Scientist: The target is a YfiR family protein from Acinetobacter: MSWRKSYFSQAVLLCSLGVIPLGYAQAHPVNANHLVSGILSYVTWSTNLNQINFCVIDGPANFISANIFDPTPQIIQPQNVKRFNYTAEQLLKPAASNPATHCQVYYFVQTSDTVQQQIINRNPLKILTLSENNPECSIGSAFCIYLSKRQFKFKVNLDSLKASQVRVNSKVLLLSQQQEEQE

The starting minibinder is: MPDNYAPLNLKPVDKKNGGKIIIVKPRKSKKKYTEEQMEEIQRRFDAIQKGESDNAFDEFMKYLKSLDQ

Predicted structure:
Amino acid sequence: MSWRKSYFSQAVLLCSLGVIPLGYAQAHPVNANHLVSGILSYVTWSTNLNQINFCVIDGPANFISANIFDPTPQIIQPQNVKRFNYTAEQLLKPAASNPATHCQVYYFVQTSDTVQQQIINRNPLKILTLSENNPECSIGSAFCIYLSKRQFKFKVNLDSLKASQVRVNSKVLLLSQQQEEQE
Amino acid sequence: MPDNYAPLNLKPVDKKNGGKIIIVKPRKSKKKYTEEQMEEIQRRFDAIQKGESDNAFDEFMKYLKSLDQ
């Protein structure tokens, strides 16, 4: 069938716009921006912090967009969040040679769970840890983000969170429930 | 470097070590918790993070389950 039949195409195109699978592409493109921003918003940060240094490790990030922390009229952050990019190799250096000693957040992308744990053990306490590729969530990051059935979810390892000494409001446990209601 | 209580830090992943892992996923119920329930959730969550008792995690999960009936 030729797609060039113009008058048939216009009448059918109006009907086809509802049938074209652009609908699930328009049914809220899947990213974890809301989820990650929400987790950060439920952390009790030091009142002395003017800036949260969000350090992406072994990126680029797959689940969050480059503009996740850009100011918007609808989102007002209590602290300024600034994004940095490092490799796991850089974070494993001694502190004098480690460029990432200023981080408040480790956001691990490709970093293995074992290497995540090595980095966590070498660095000071009170760093929030999240990951994109830690399916077991048994070691490494405290928050392990994953995509399932076109929806972002996360696991929280409470032993890892306790060891980090990062305090988190329990409302973090409700974050992913709200995304189902946007259909 | 501080010790982060990382007896888990150099070992392979071991699910049987029973890390206290919560899966946060969408629930079908649209019921909102009351203010009193949220305060109790917060108190129990804090107890887990402070290590106040050996069974704090299990009691927390039972409490959450009871709210979703």
């Amino acid at each position: 069938m030729s797609w060039r039949k113009s008058y048939f195409s216009q009448a059918v195109l109006l009907c086809s716009l509802g049938v074209i699978p652009l609908g699930y592409a328009q049914a809220h493109p899947v990213n974890a921006n809301h989820l990650v921003s929400g987790i950060l918003s439920y952390v009790t940060w030091s009142t002395n912090l003017n800036q949260i240094n969000f350090c992406v490790i072994d990126g680029p990030a797959n689940f969050i967009s480059a503009n996740i922390f850009d100011p918007t009229p609808q989102i007002i952050q209590p602290q300024n969040v600034k994004r940095f990019n490092y490799t796991a190799e850089q974070l494993l250096k001694p502190a004098a040679s480690n460029p990432a000693t200023h981080c408040q957040v480790y956001y691990f992308v490709q970093t293995s769970d074992t290497v995540q744990q090595q980095i966590i053990n070498r660095n000071p306490l009170k760093i929030l840890t999240l990951s994109e590729n830690n399916p077991e969530c048994s070691i490494g990051s405290a928050f392990c983000i994953y995509l399932s059935k076109r929806q972002f979810k996360f696991k929280v390892n409470l032993d890892s969170l306790k060891a980090s000494q990062v305090r988190v409001n329990s409302k973090v446990l409700l974050l992913s429930q709200q995304q189902e209601e946007q259909e | 470097m501080p010790d982060n209580y990382a007896p888990l830090n150099l070992k392979p992943v071991d699910k049987k070590n029973g890390g206290k892992i919560i899966i946060v996923k969408p629930r079908k119920s649209k019921k909102k918790y009351t203010e009193e329930q949220m305060e109790e959730i917060q108190r129990r969550f804090d107890a887990i993070q402070k290590g106040e008792s050996d069974n704090a995690f299990d009691e927390f999960m039972k409490y959450l389950k009871s709210l979703d009936q």

How does it sit?

Colleague: The binder's I22 and V24 pair their backbones with the target's strand at V156 and F154. The binder's helices bring F45, I48, F57 and F60 against a hydrophobic patch around the target's L158 and L173. Structures and binding effects here are all computed, not measured.

Scientist: What's the verdict on the binder mutation I22L: tighter, looser or the same?

Colleague: The same, by prediction. The pose shifts, but leucine keeps this strand position's backbone hydrogen bond to the target's V156 and still touches L158 and L173. I22 stays.

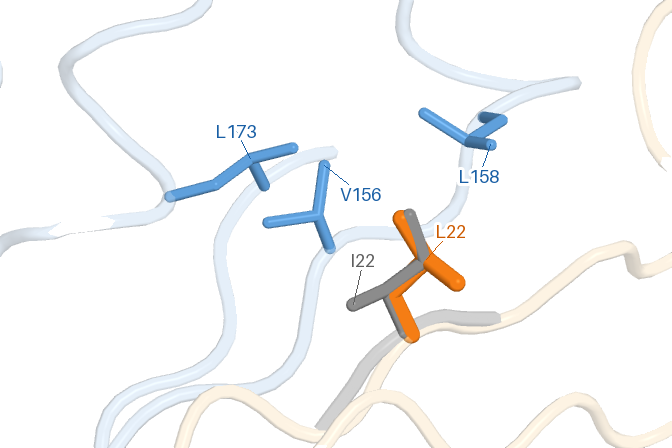
I22L beside the target's V156, L158 and L173, with the old side chain gray, the new orange and target residues blue. The close-ups each come from a single predicted structure, whose polar contacts are dashed; the text goes by what most predictions agree on, which may be fewer bonds.

Scientist: Does N4G make the binder stickier?

Colleague: No, it is modelled as about equally sticky. Neither residue at this loop position holds a steady target contact. Elsewhere one salt bridge forms and another breaks. N4 stays.

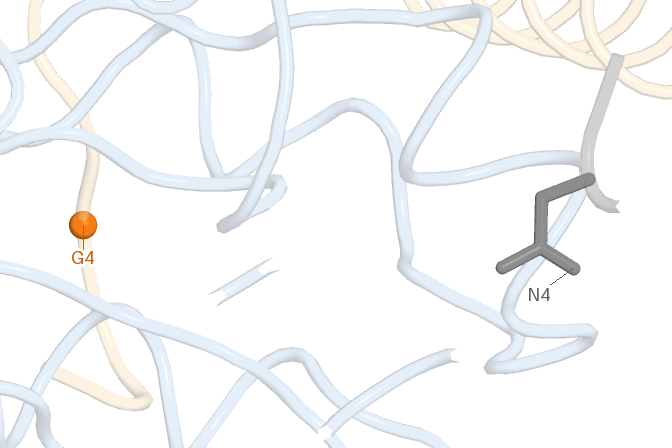
N4G, with the old binder laid onto the new pose and no target residue close enough to draw.

Scientist: What do you predict for F45V with Q49T?

Colleague: Probably far weaker engagement, so both are dropped. In the first helix, F45 rests against the target's L158, S170 and L173, while Q49 grazes L161, K162 and V166 through V168. The candidate has no reliable placement. Losing the ring may leave a cavity, but either mutation could be responsible.

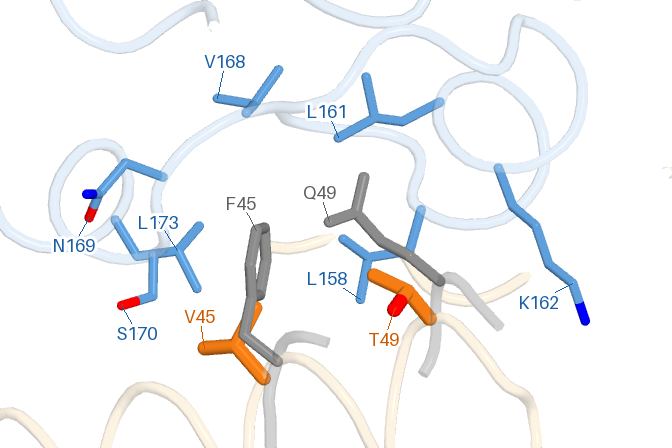
F45V and Q49T near the target's L158, L161, K162, V168, N169, S170 and L173.

Scientist: Would Q49D alone lose grip on the target?

Colleague: Yes, its predicted grip loosens greatly, again without a trustworthy pose. Glutamine's light contacts don't explain so large an effect. Perhaps the site needs its length, which aspartate and threonine both lack. Q49 stays.

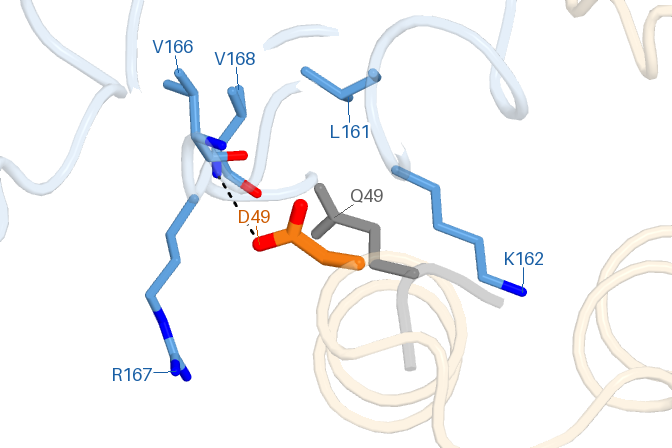
Q49D near the target's L161, K162, V166, R167 and V168.

Scientist: Would I23D outcompete the running best?

Colleague: Yes, the prediction says it would. Isoleucine on this strand lies against the target's K155. Aspartate keeps that contact and adds a hydrogen bond to Y146, while the binder's I21 picks up S138. A carboxylate plausibly suits a spot flanked by a hydroxyl and a lysine. This becomes the running best.

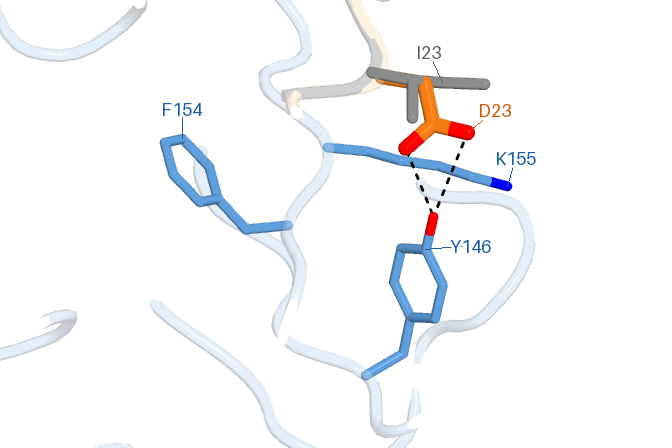
I23D beside the target's Y146, F154 and K155.

Scientist: Does A6E improve or worsen binding?

Colleague: Neither; it is predicted to be neutral. Alanine and glutamate both lack a lasting target contact from this loop, so the mutation is left behind.

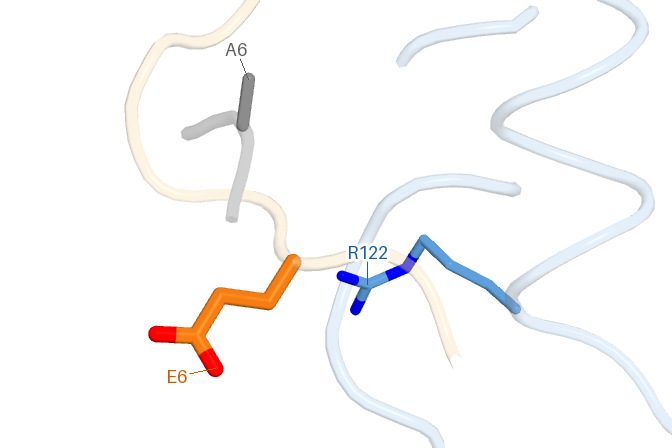
A6E and the target's R122, with the old binder laid onto the new pose.

Scientist: Tighter, looser or the same with Q42D?

Colleague: Tighter, as modelled, and it is kept. Glutamine in the first helix hydrogen-bonds to the target's S170, including its backbone. Aspartate gives up the backbone bond but keeps the other, while the binder's F45 gains contact with N169 and Q49 settles against L161. The shorter side chain may let the helix seat better.

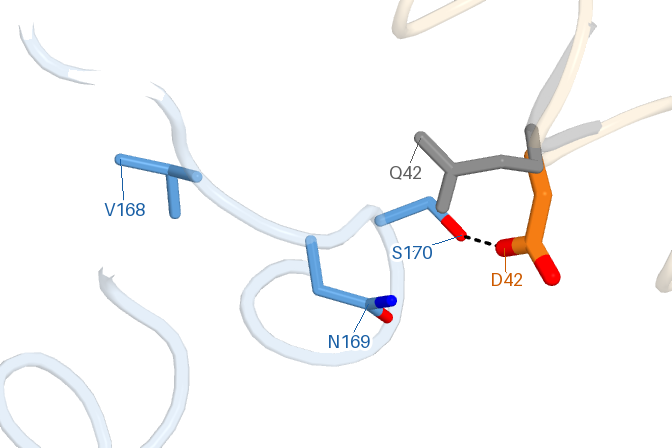
Q42D near the target's V168, N169 and S170.

Scientist: Do K15S and K25L together make it stickier?

Colleague: Yes, it is predicted to be stickier, and both carry forward. In the loop, K15 has no steady contact by now, and serine just brushes the target's S138. On the strand, L25 skims Y146 and S176 as lysine does, plus K153. The binder's I22 also gains side-chain contact with V156. Removing positive charge near the target's lysines may help, but neither mutation is isolated.

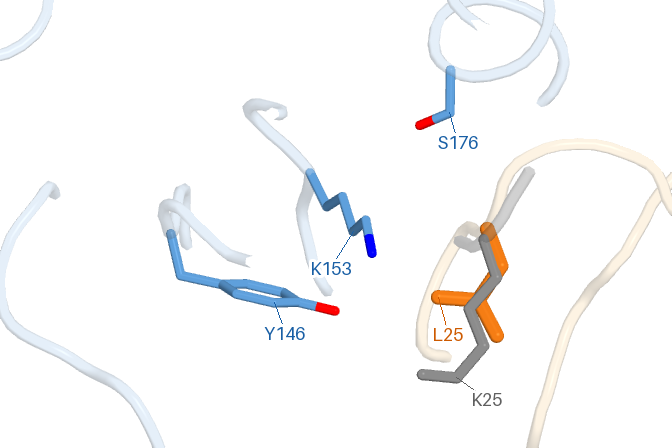
K25L beside the target's Y146, K153 and S176.

Scientist: What does L25P do to engagement?

Colleague: It probably weakens it. The pose shifts, and proline trades leucine's light contacts for a glancing one with the target's L175. The binder's L8 loses L173 and L174, and I22 loses its packing against V156, though it gains L173. Proline's constrained backbone may distort the strand. L25 stays.

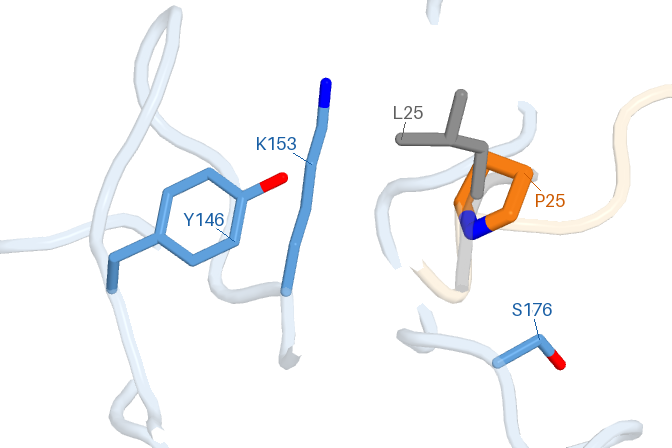
L25P near the target's Y146, K153 and S176.

Scientist: Would D42S loosen the grip?

Colleague: No, the expected grip is about the same. Serine also hydrogen-bonds to the target's S170, suggesting that a short polar side chain matters more here than charge. D42 stays.

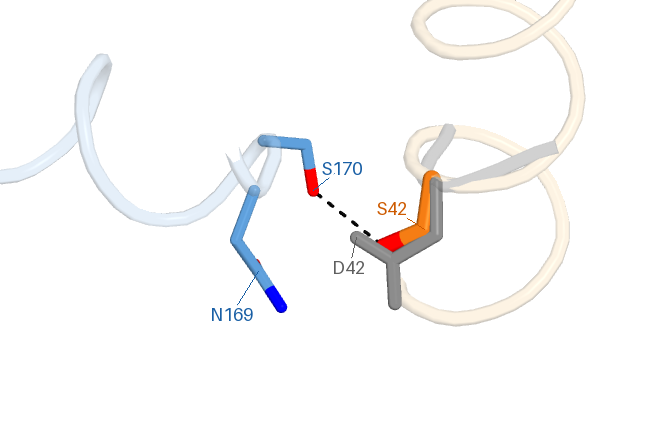
D42S beside the target's N169 and S170.

Scientist: Would K20Y with F60L outcompete the running best?

Colleague: No, it is predicted to lose, so neither is kept. Tyrosine preserves the loop's backbone hydrogen bonds to the target's L158 and D159 and adds packing against L158. In the second helix, leucine loses phenylalanine's contact with L173. That loss could matter, as could removing a positive charge beside D159; this candidate can't separate them.

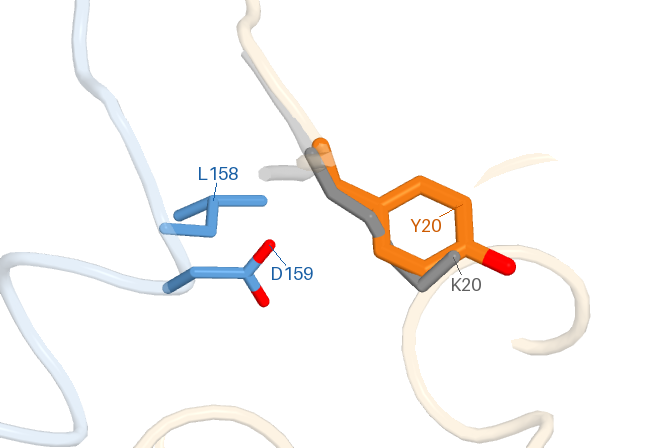
K20Y beside the target's L158 and D159.

Scientist: Do P7L and G19K improve or worsen binding?

Colleague: They improve predicted binding, and both join the running best. Both sit in loops. Position 7 has no steady contact before or after. G19 only grazes the target's D159, whereas lysine also reaches lightly to S138 and N157. Attraction to D159 is plausible, but the credit belongs to the pair.

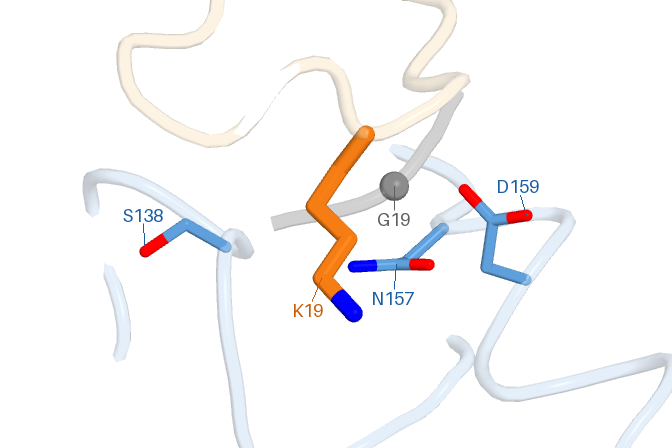
G19K near the target's S138, N157 and D159.

Scientist: And the verdict on L25N?

Colleague: Looser, by prediction. Where leucine skims the target's Y146 and S176, asparagine contacts K153 and hydrogen-bonds to it. The binder's M38 and F45 gain contacts too, but L8 loses L173, I22 loses packing against V156, and V24 loses a backbone bond to S176. As with proline, leucine's replacement seems to unsettle contacts elsewhere. L25 stays.

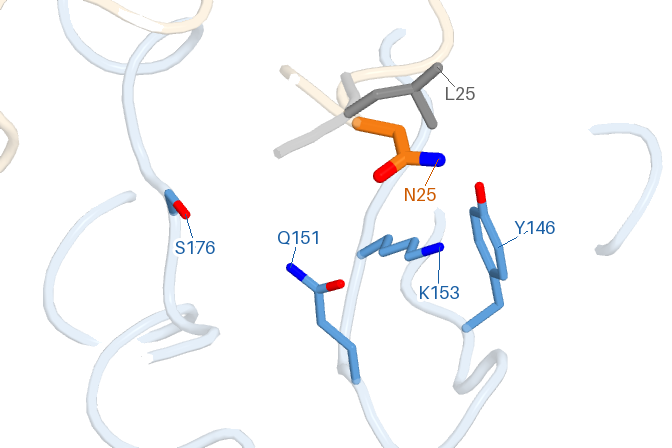
L25N near the target's Y146, Q151, K153 and S176.

Scientist: Is R27K any stickier?

Colleague: No, about equally sticky in the model. This loop residue keeps its positive charge and swaps a faint contact with the target's Q178 for one with Q177. R27 stays.

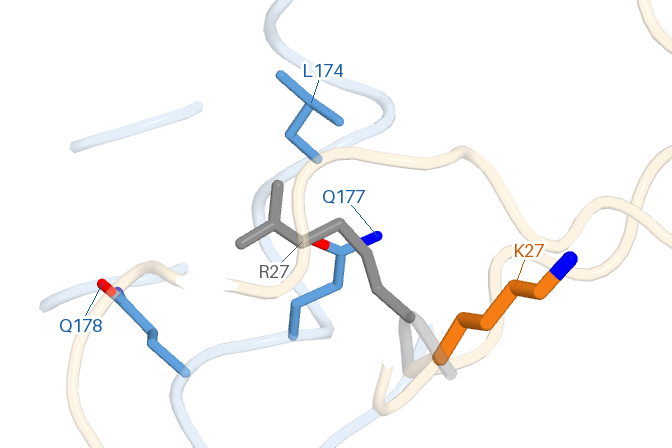
R27K near the target's L174, Q177 and Q178.

Scientist: What do you predict for A6P, K32Y and N55S together?

Colleague: Probably stronger engagement, and all are kept. Unlike alanine, P6 brushes the target's L174 and Q177. Position 32, in a loop, and 55, in the second helix, have no steady contact either way. The binder's Y5 gains K171 and M38 gains S170, while F60 loses L173. Proline may stiffen its loop, but no single mutation can be credited.

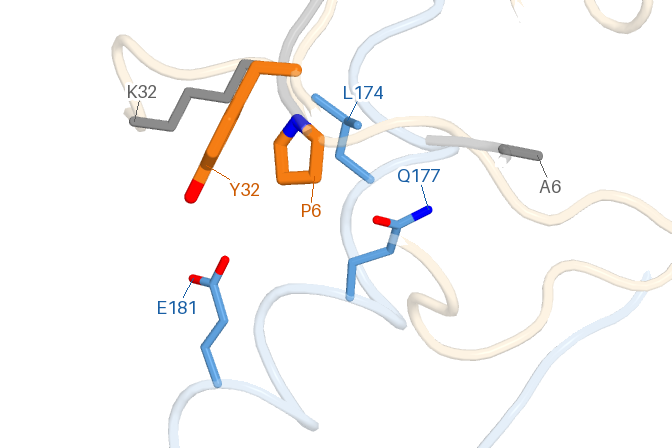
A6P and K32Y with the target's L174, Q177 and E181, the old binder laid onto the new pose.

Scientist: Which design is best overall?

Colleague: That last candidate, with a confidently modelled interface and far better predicted binding than the start: MPDNYPLLNLKPVDSKNGKKIIDVLPRKSKKYYTEEQMEEIDRRFDAIQKGESDSAFDEFMKYLKSLDQ

It carries A6P, P7L, K15S, G19K, I23D, K25L, K32Y, Q42D and N55S.

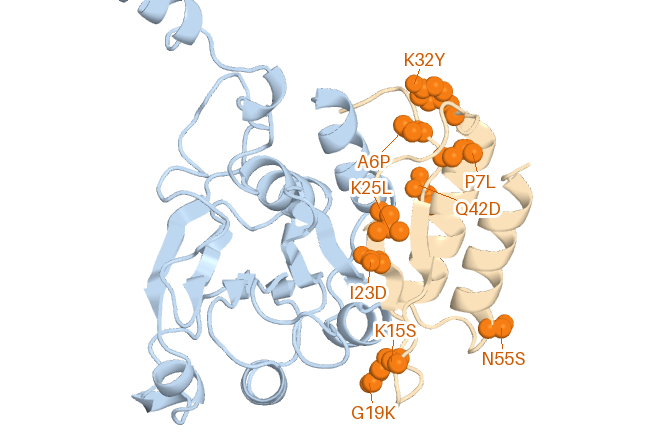
The final complex, target pale blue and binder pale orange, with side chains that differ from the start as orange spheres.

Scientist: So what does this target want from a binder?

Colleague: The predictions favor backbone pairing from the binder's K20, I22 and V24 to the target's L158, V156 and F154, with isoleucine or leucine at 22 and aspartate at 23 facing Y146 and K155. They favor hydrophobic cover over the target's L158 and L173, supplied by the binder's L8, I22, V24, F45, I48 and F57.

On the binder's first helix, they favor a short hydrogen-bonding residue at 42 for the target's S170, and glutamine at 49, which ends up bonded to the backbone of V168. At 25, leucine fares better than proline or asparagine, so avoid those. Also avoid aspartate at 49 and the pairs F45V with Q49T and K20Y with F60L.